Designing a minibinder against a Streptomyces PKD domain-containing protein

How does a small protein hold on to a patch where greasy and polar chemistry lie side by side? Our target, a PKD domain-containing protein from Streptomyces, presents aromatic rings on its strands, with leucine, glutamine and arginine in the neighbouring loops. Every effect on binding described here comes from a model that predicts structures, as do the contacts, and none from a laboratory test.

Here is the target: TVRAGRPPAGEEPTASFTVFCMQDVCDFDARRSSDPDGDIASYAWDFGDGTGGSGATVSHRYPAAQQNYTVRLTVTDTAGHTGTATRTLQCWNLGTSAFCFPR

And here is the starting binder, 91 residues long: DLLEDMKQFFEFVKREKPEVKTVLIKIYDSDGNLYSELTIDIDDLVDEGLKFIEDAYEELLSEPGSTMTIELIYYDKNGNVVLDNKVTEEN

Predicted complex (target, then binder):
């Protein structure tokens, strides 16, 4: 039996990550991301400062600036479906470095 | 929590930026007017400085949509600016 309509919501992967910052170096862990139908094929990061990264875990140093950044994780499953998650980091200027707080 | 984050930051500055001797704290209300300011020794920043900010926080962020801006300017022993921060908080 075939029904017209969009695919079930459960085909898309769920992006999820944690962040821990030690001053201006933040460690991101996306290994809690999941896909109901298979494995996640890739992890893509937008760190919000004009740079990006890849992999289930990444470490990133933020600029010496007083700035809020939106971090975006995009996960892609083996079928090409994507899911995203975001989190804001508030970084405080220390002159030659920064001190960042996840929000 | 902004106040807890500021405490951590101030403790770090006190520990790791020995050239900083004094800090000017300026607090602005929702209209951008100077509400209050305090110049303080770095050794008193975590206690007295944070209390000063907390008191302003309670006064200025009492209504939904109100904002407070905190400007912090850190000086060395000769009066030169070492660094500065500006943070806006909204209720």
């Amino acid at each position: 039996t075939v029904r017209a309509g969009r695919p079930p919501a459960g085909e898309e992967p769920t992006a999820s990550f944690t962040v821990f910052c030690m001053q201006d170096v933040c460690d991101f862990d996306a290994r809690r991301s999941s896909d109901p139908d298979g494995d996640i094929a890739s992890y893509a990061w937008d760190f919000g400062d004009g740079t990006g990264g890849s992999g289930a875990t990444v470490s990133h140093r933020y600029p010496a600036a007083q700035q809020n950044y939106t971090v975006r994780l995009t996960v892609t499953d083996t079928a090409g479906h994507t899911g995203t998650a975001t989190r804001t980091l508030q970084c405080w200027n220390l002159g030659t470095s920064a001190f960042c707080f996840p929000r | 929590d902004l106040l807890e984050d500021m405490k951590q930051f101030f403790e770090f500055v006190k520990r790791e930026k020995p050239e900083v001797k004094t800090v000017l704290i300026k607090i602005y209300d929702s209209d951008g007017n100077l509400y209050s300011e305090l110049t303080i020794d770095i050794d008193d920043l975590v206690d007295e400085g944070l209390k000063f900010i907390e008191d302003a926080y309670e006064e200025l962020l009492s209504e939904p949509g109100s904002t407070m801006t905190i400007e912090l300017i850190y000086y060395d022993k000769n009066g030169n600016v070492v660094l500065d921060n500006k943070v806006t908080e909204e209720n």

From the binder's first helix, L2, M6 and F9 rest against target W92. Binder F9 and F12 cover target L94 and F99, while binder D5 touches target F101 and pairs with R103. The binder's fourth strand adds L83, N85 and V87. We compare each candidate with the best design so far, which we call the reference.

We begin with L83M on the binder: predicted binding is level with the reference. Methionine, similarly greasy but more flexible, lies against target L94 just as leucine does. We keep the leucine.

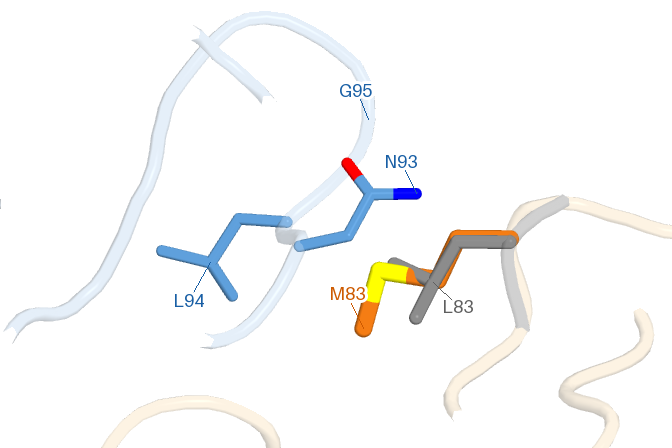
Binder L83M, with the old side chain in gray, the new one in orange, and target N93, L94 and G95 in blue. Throughout, dashed lines are the polar contacts of just the one model drawn; a bond that most other predictions lack is treated as absent in the text.

Under L83D with K86D, binding is predicted to be severely impaired. In the reference, these strand residues touch target L94 and graze Q66, respectively; the candidate has no reliable placement. A charge beside the target's leucine may be costly, but we cannot separate the two mutations.

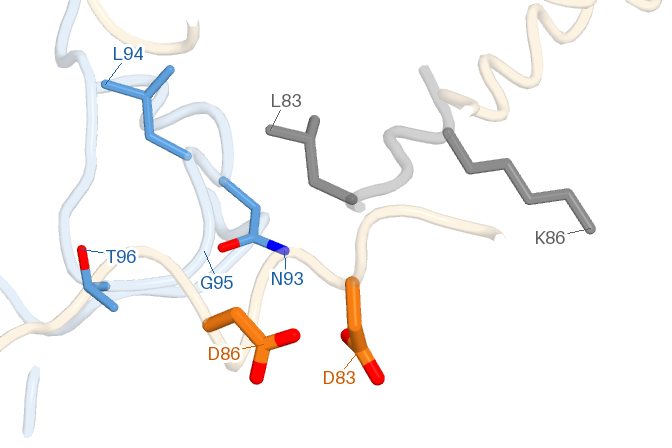
L83D and K86D, overlaid on the reference pose, near target N93, L94, G95 and T96.

With M6F, modelled binding comes out about equal to the reference. The ring takes over methionine's contact with target W92, and binder D5 now reaches that tryptophan too, without evident benefit. The starting design stays.

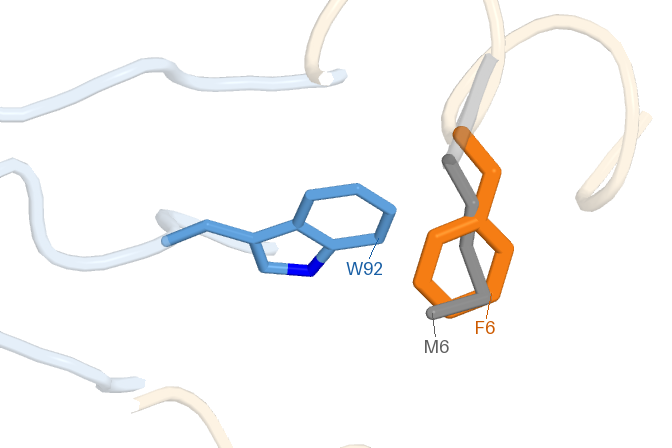
M6F beside target W92.

The likely effect of M6F with F12V is that computed binding gets stronger. Valine keeps the helix against target L94 and F99 but gives up Q23. Since M6F alone makes little difference, the gain probably needs F12V, perhaps because a ring fits awkwardly beside that glutamine. Both mutations enter the reference.

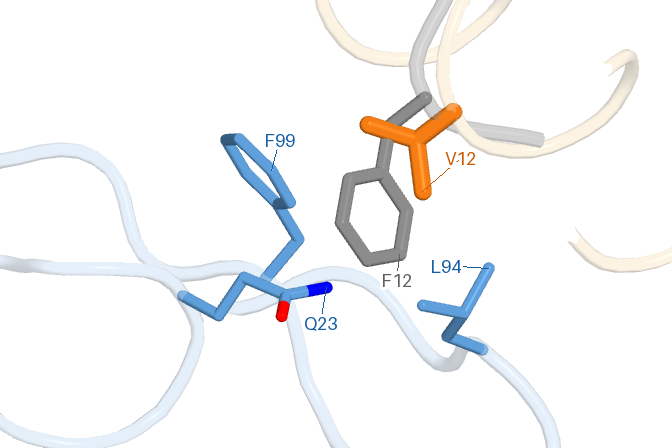
F12V with target Q23, L94 and F99.

The candidate carrying L2I and F9I has a looser predicted grip than before. Binder residue 2 moves from target W92 to R103, residue 9 trades target L94 for F101, and binder V12 also loses L94. New contacts, including a salt bridge from binder E89 to target R103, apparently fail to compensate.

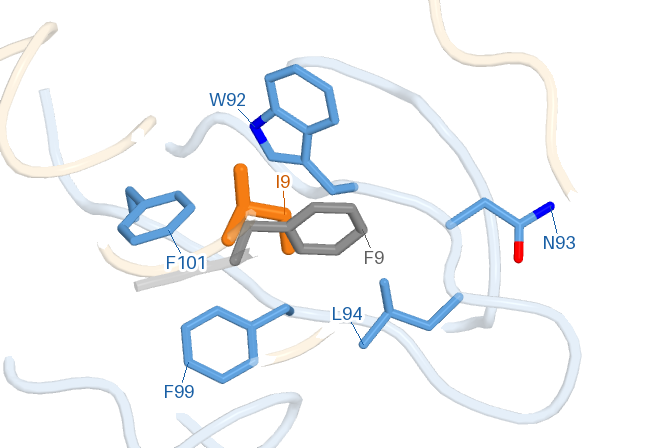
F9I among target W92, L94, F99 and F101.

Next, L83Y and N85V on the binder's strand: predicted binding is down. Tyrosine extends the contact with target N93 and L94 to G95, and valine meets target W92. But valine's side chain cannot make asparagine's hydrogen bonds to target Q66 and the N93 backbone. That is one plausible cost; binder V12 leaving target L94 is another.

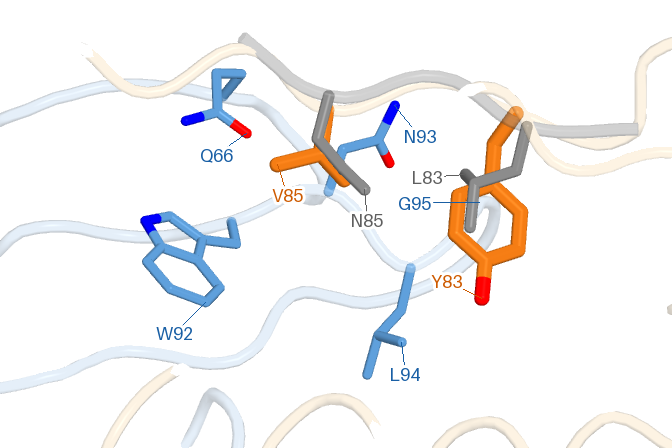
L83Y and N85V with target Q66, W92, N93, L94 and G95.

Under F9K, modelled binding is greatly impaired. The reference's phenylalanine spans target W92, L94 and F99, whereas the lysine candidate finds no dependable pose. Presumably a charged, flexible chain is a poor substitute for a ring among three hydrophobic neighbours.

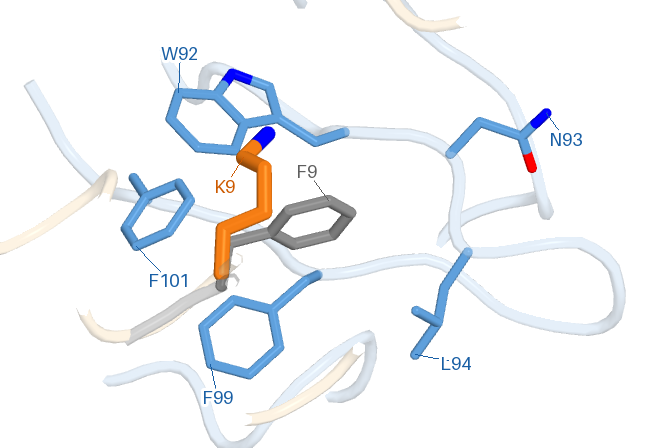
F9K, overlaid on the reference pose, among target W92, L94, F99 and F101.

With F9D and L83H, predicted binding comes out far weaker than for the reference. Both original side chains touch target L94, and their more polar replacements leave no trustworthy complex to inspect. The lysine result makes a charge at position 9 the natural suspect, though histidine may contribute.

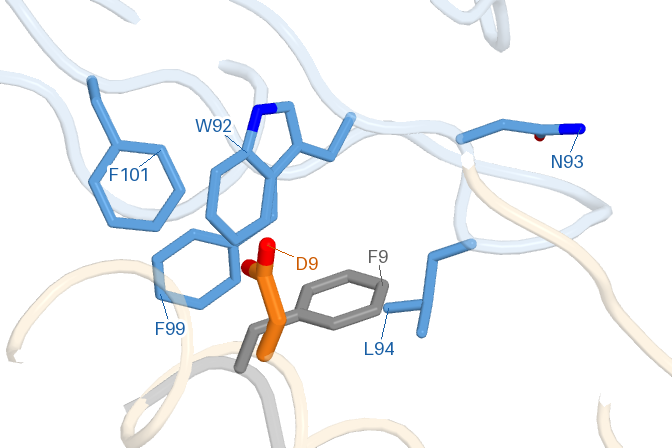
F9D, overlaid on the reference pose, with target W92, L94, F99 and F101.

The expected effect of L83M, now on the updated reference, is that binding gets neither stronger nor weaker. Methionine holds target L94 and lets go of N93, which binder F9 picks up. Either hydrophobic chain seems to serve here, and leucine stays.

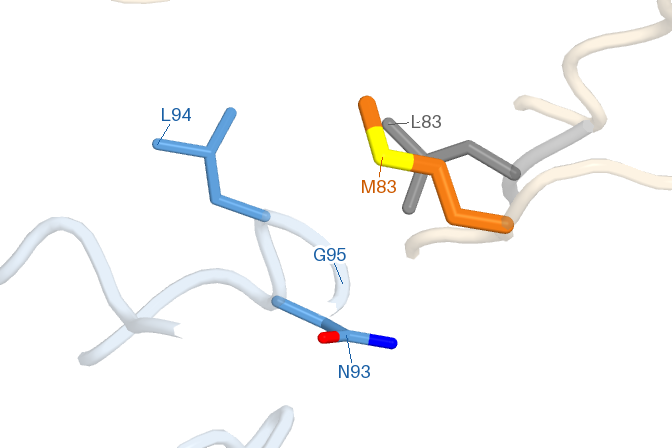
L83M beside target N93, L94 and G95.

The V87Q candidate's modelled grip is much looser than before. Valine meets target W92 from the binder's strand, and with glutamine the binder cannot be placed with confidence. A longer chain ending in an amide, which needs water or hydrogen bond partners, probably fits badly against the tryptophan.

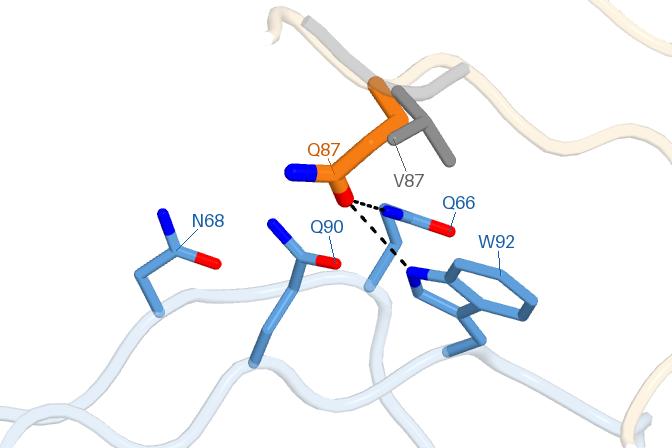
V87Q with target Q66, N68, Q90 and W92.

Now L2Q and K86M on the binder: computed binding falls below the reference. Glutamine exchanges leucine's contact with target W92 for a hydrogen bond to R103. Binder residue 86 still bonds to target Q66 through the backbone. Lost cover on the tryptophan may be the cost, although removing lysine's charge could also matter.

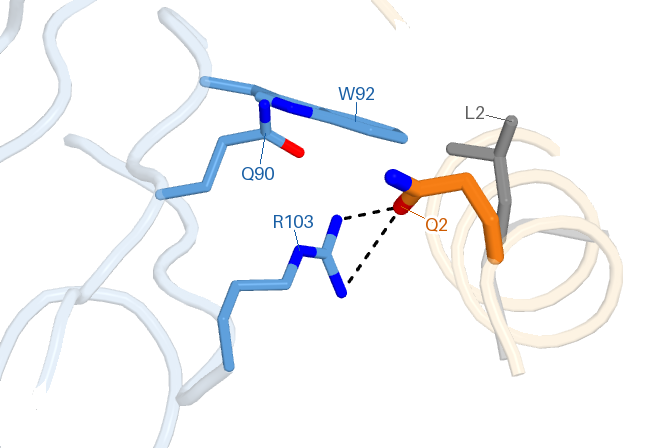
L2Q near target Q90, W92 and R103.

Under F9I with T88I, binding is predicted to be badly impaired. In the reference, binder F9 sits among target W92, L94 and F99, while T88 only brushes target Q90; the candidate has no convincing pose. Losing the ring is a likely cause, yet the earlier F9I candidate keeps a pose, and the contacts do not explain the difference.

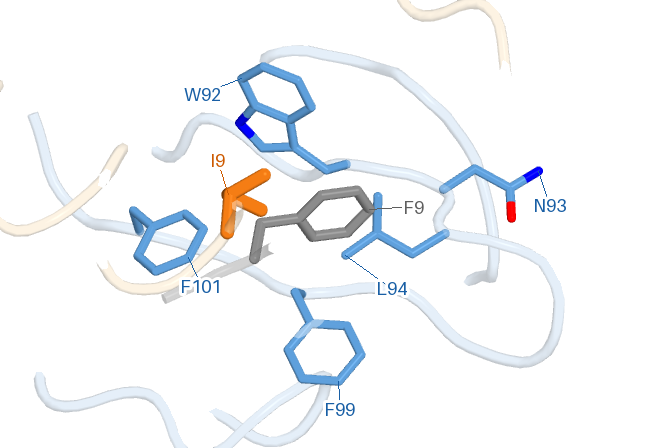
F9I beside target W92, L94, F99 and F101.

With F9L alone, modelled binding comes out much weaker than for the reference. Leucine is hydrophobic too, yet no reliable arrangement against target W92, L94 and F99 remains. So greasiness seems insufficient, and the size and flat face of the ring probably matter.

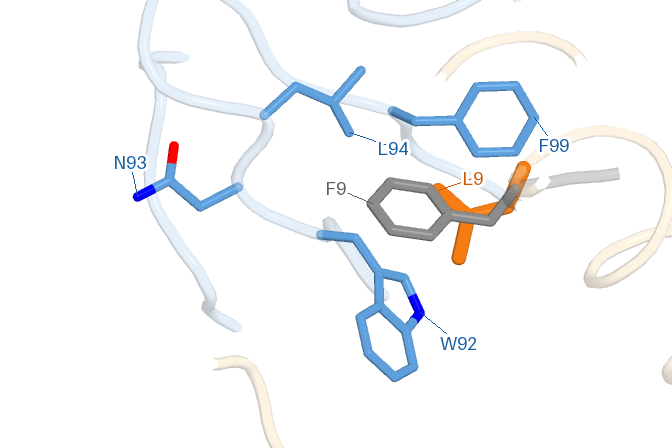
F9L with target W92, N93, L94 and F99.

The predicted effect of D5Q with N85Q is that binding gets far weaker. In the reference, binder D5 touches target W92 and F101 and pairs with R103, while binder N85 bonds to target Q66 and N93. One mutation removes a charge and the other lengthens an amide side chain. With no credible pose, we cannot say which matters more.

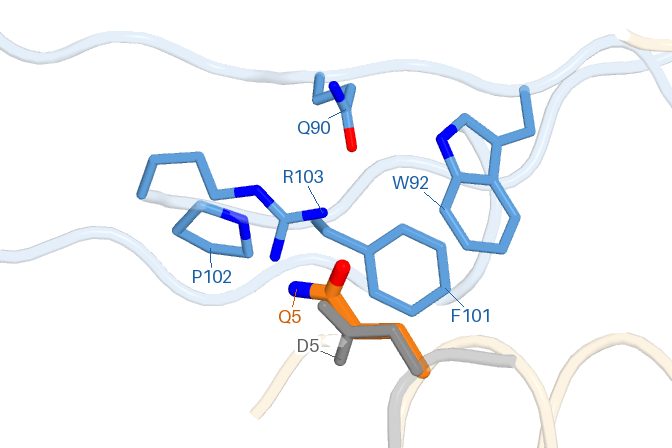
D5Q, overlaid on the reference pose, near target W92, F101 and R103.

The candidate with F6Y and V12Y is expected to grip more loosely than the reference. Binder Y6 still meets target W92, but binder L2 and D5 lose it. Binder Y12 brings a ring back against target Q23, which fits our suspicion about bulk there, though either tyrosine could be responsible.

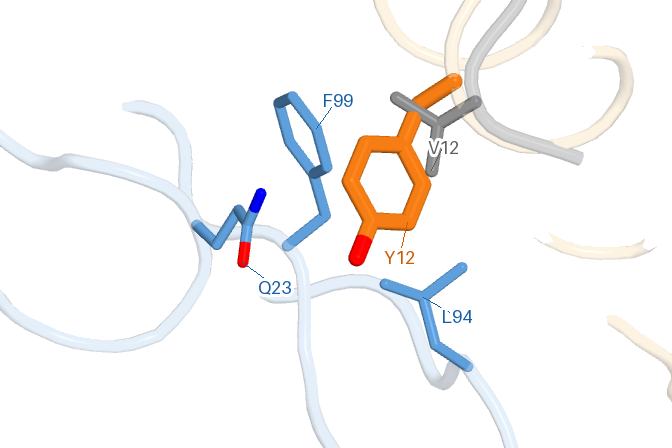
V12Y with target Q23, L94 and F99.

Then F9D and T88L on the binder: predicted binding is sharply down. The ring that spans target W92, L94 and F99 becomes a short, charged side chain, and the binder no longer settles into a dependable pose. Since binder T88 only skims target Q90, the aspartate is the likelier cause, although this pair cannot establish that.

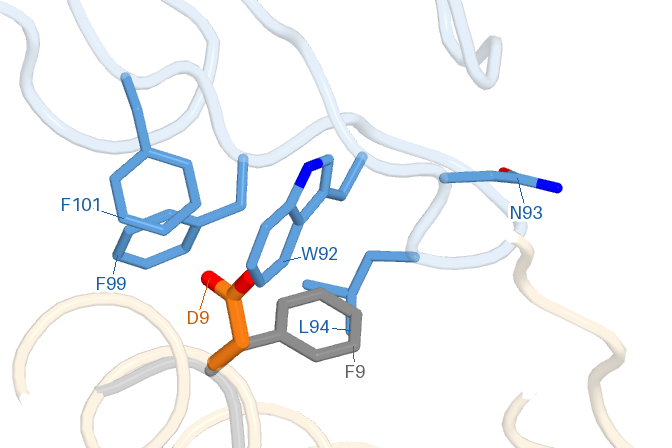
F9D, overlaid on the reference pose, among target W92, L94, F99 and F101.

Under L2M with K17H, modelled binding is improved. In the binder's loop, lysine only grazes target L94, whereas histidine makes a hydrogen bond to its backbone. Methionine has no consistent contact to replace leucine's with target W92, so losing that contact need not be harmful in itself, and binder F9 gains target N93. The hydrogen bond is an appealing explanation, but neither mutation is tested alone. Both join the reference.

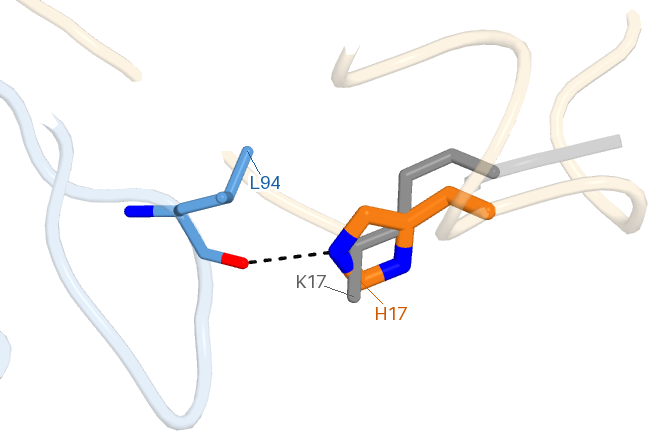
K17H beside target L94.

With D5V, predicted binding comes out stronger than for the reference. Aspartate touches target F101 and forms a salt bridge with R103; valine gives up that bridge and lies against both W92 and F101. Binder M2 now settles against all three target residues. Hydrophobic cover on these rings seems worth more than the charge pair, and we keep the mutation.

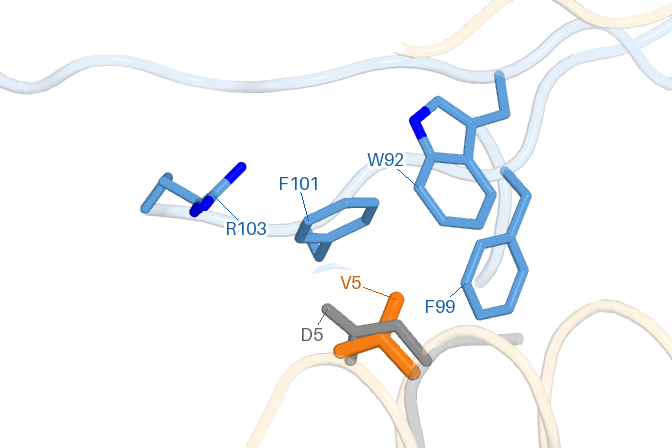
D5V with target W92, F99, F101 and R103.

That candidate is the best overall. It carries L2M, D5V, M6F, F12V and K17H, its interface is modelled with confidence, and its predicted binding is far better than that of the starting design.

Here is its sequence: DMLEVFKQFFEVVKREHPEVKTVLIKIYDSDGNLYSELTIDIDDLVDEGLKFIEDAYEELLSEPGSTMTIELIYYDKNGNVVLDNKVTEEN

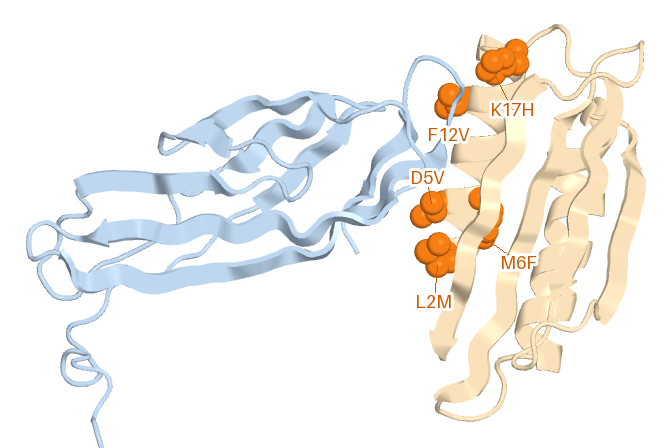
The whole final complex, with the target in pale blue, the binder in pale orange, and the side chains that differ from the start as orange spheres.

So what does this target want from a binder? The predictions favor close hydrophobic cover over target W92, L94, F99 and F101, centred on a phenylalanine at binder position 9. Every candidate that replaces this ring fares worse, whether the substitute is charged or greasy. Around it on the helix, they favor valine at position 5, against target W92 and F101, and a compact valine at 12, against L94 and F99. Methionine and phenylalanine do about equally well at position 6 when compared directly, and methionine at 2 adds to the cover once valine is at 5.

On the binder's strand, the predictions favor leucine or methionine at 83 and valine at 87, with asparagine between them at 85 to bond with target Q66 and the N93 backbone. Other polar contacts complete the final model: binder H17 bonds to the backbone of target L94, binder R15 and E16 to target Q23, and binder E89 pairs with target R103, though none of these is tested on its own.

What the predictions discourage most clearly is losing the ring at binder position 9 or putting glutamine at 87. With less certainty, because the mutations come in pairs, they also argue against a bulky ring at 12, a charge at 83 and replacing the asparagine at 85.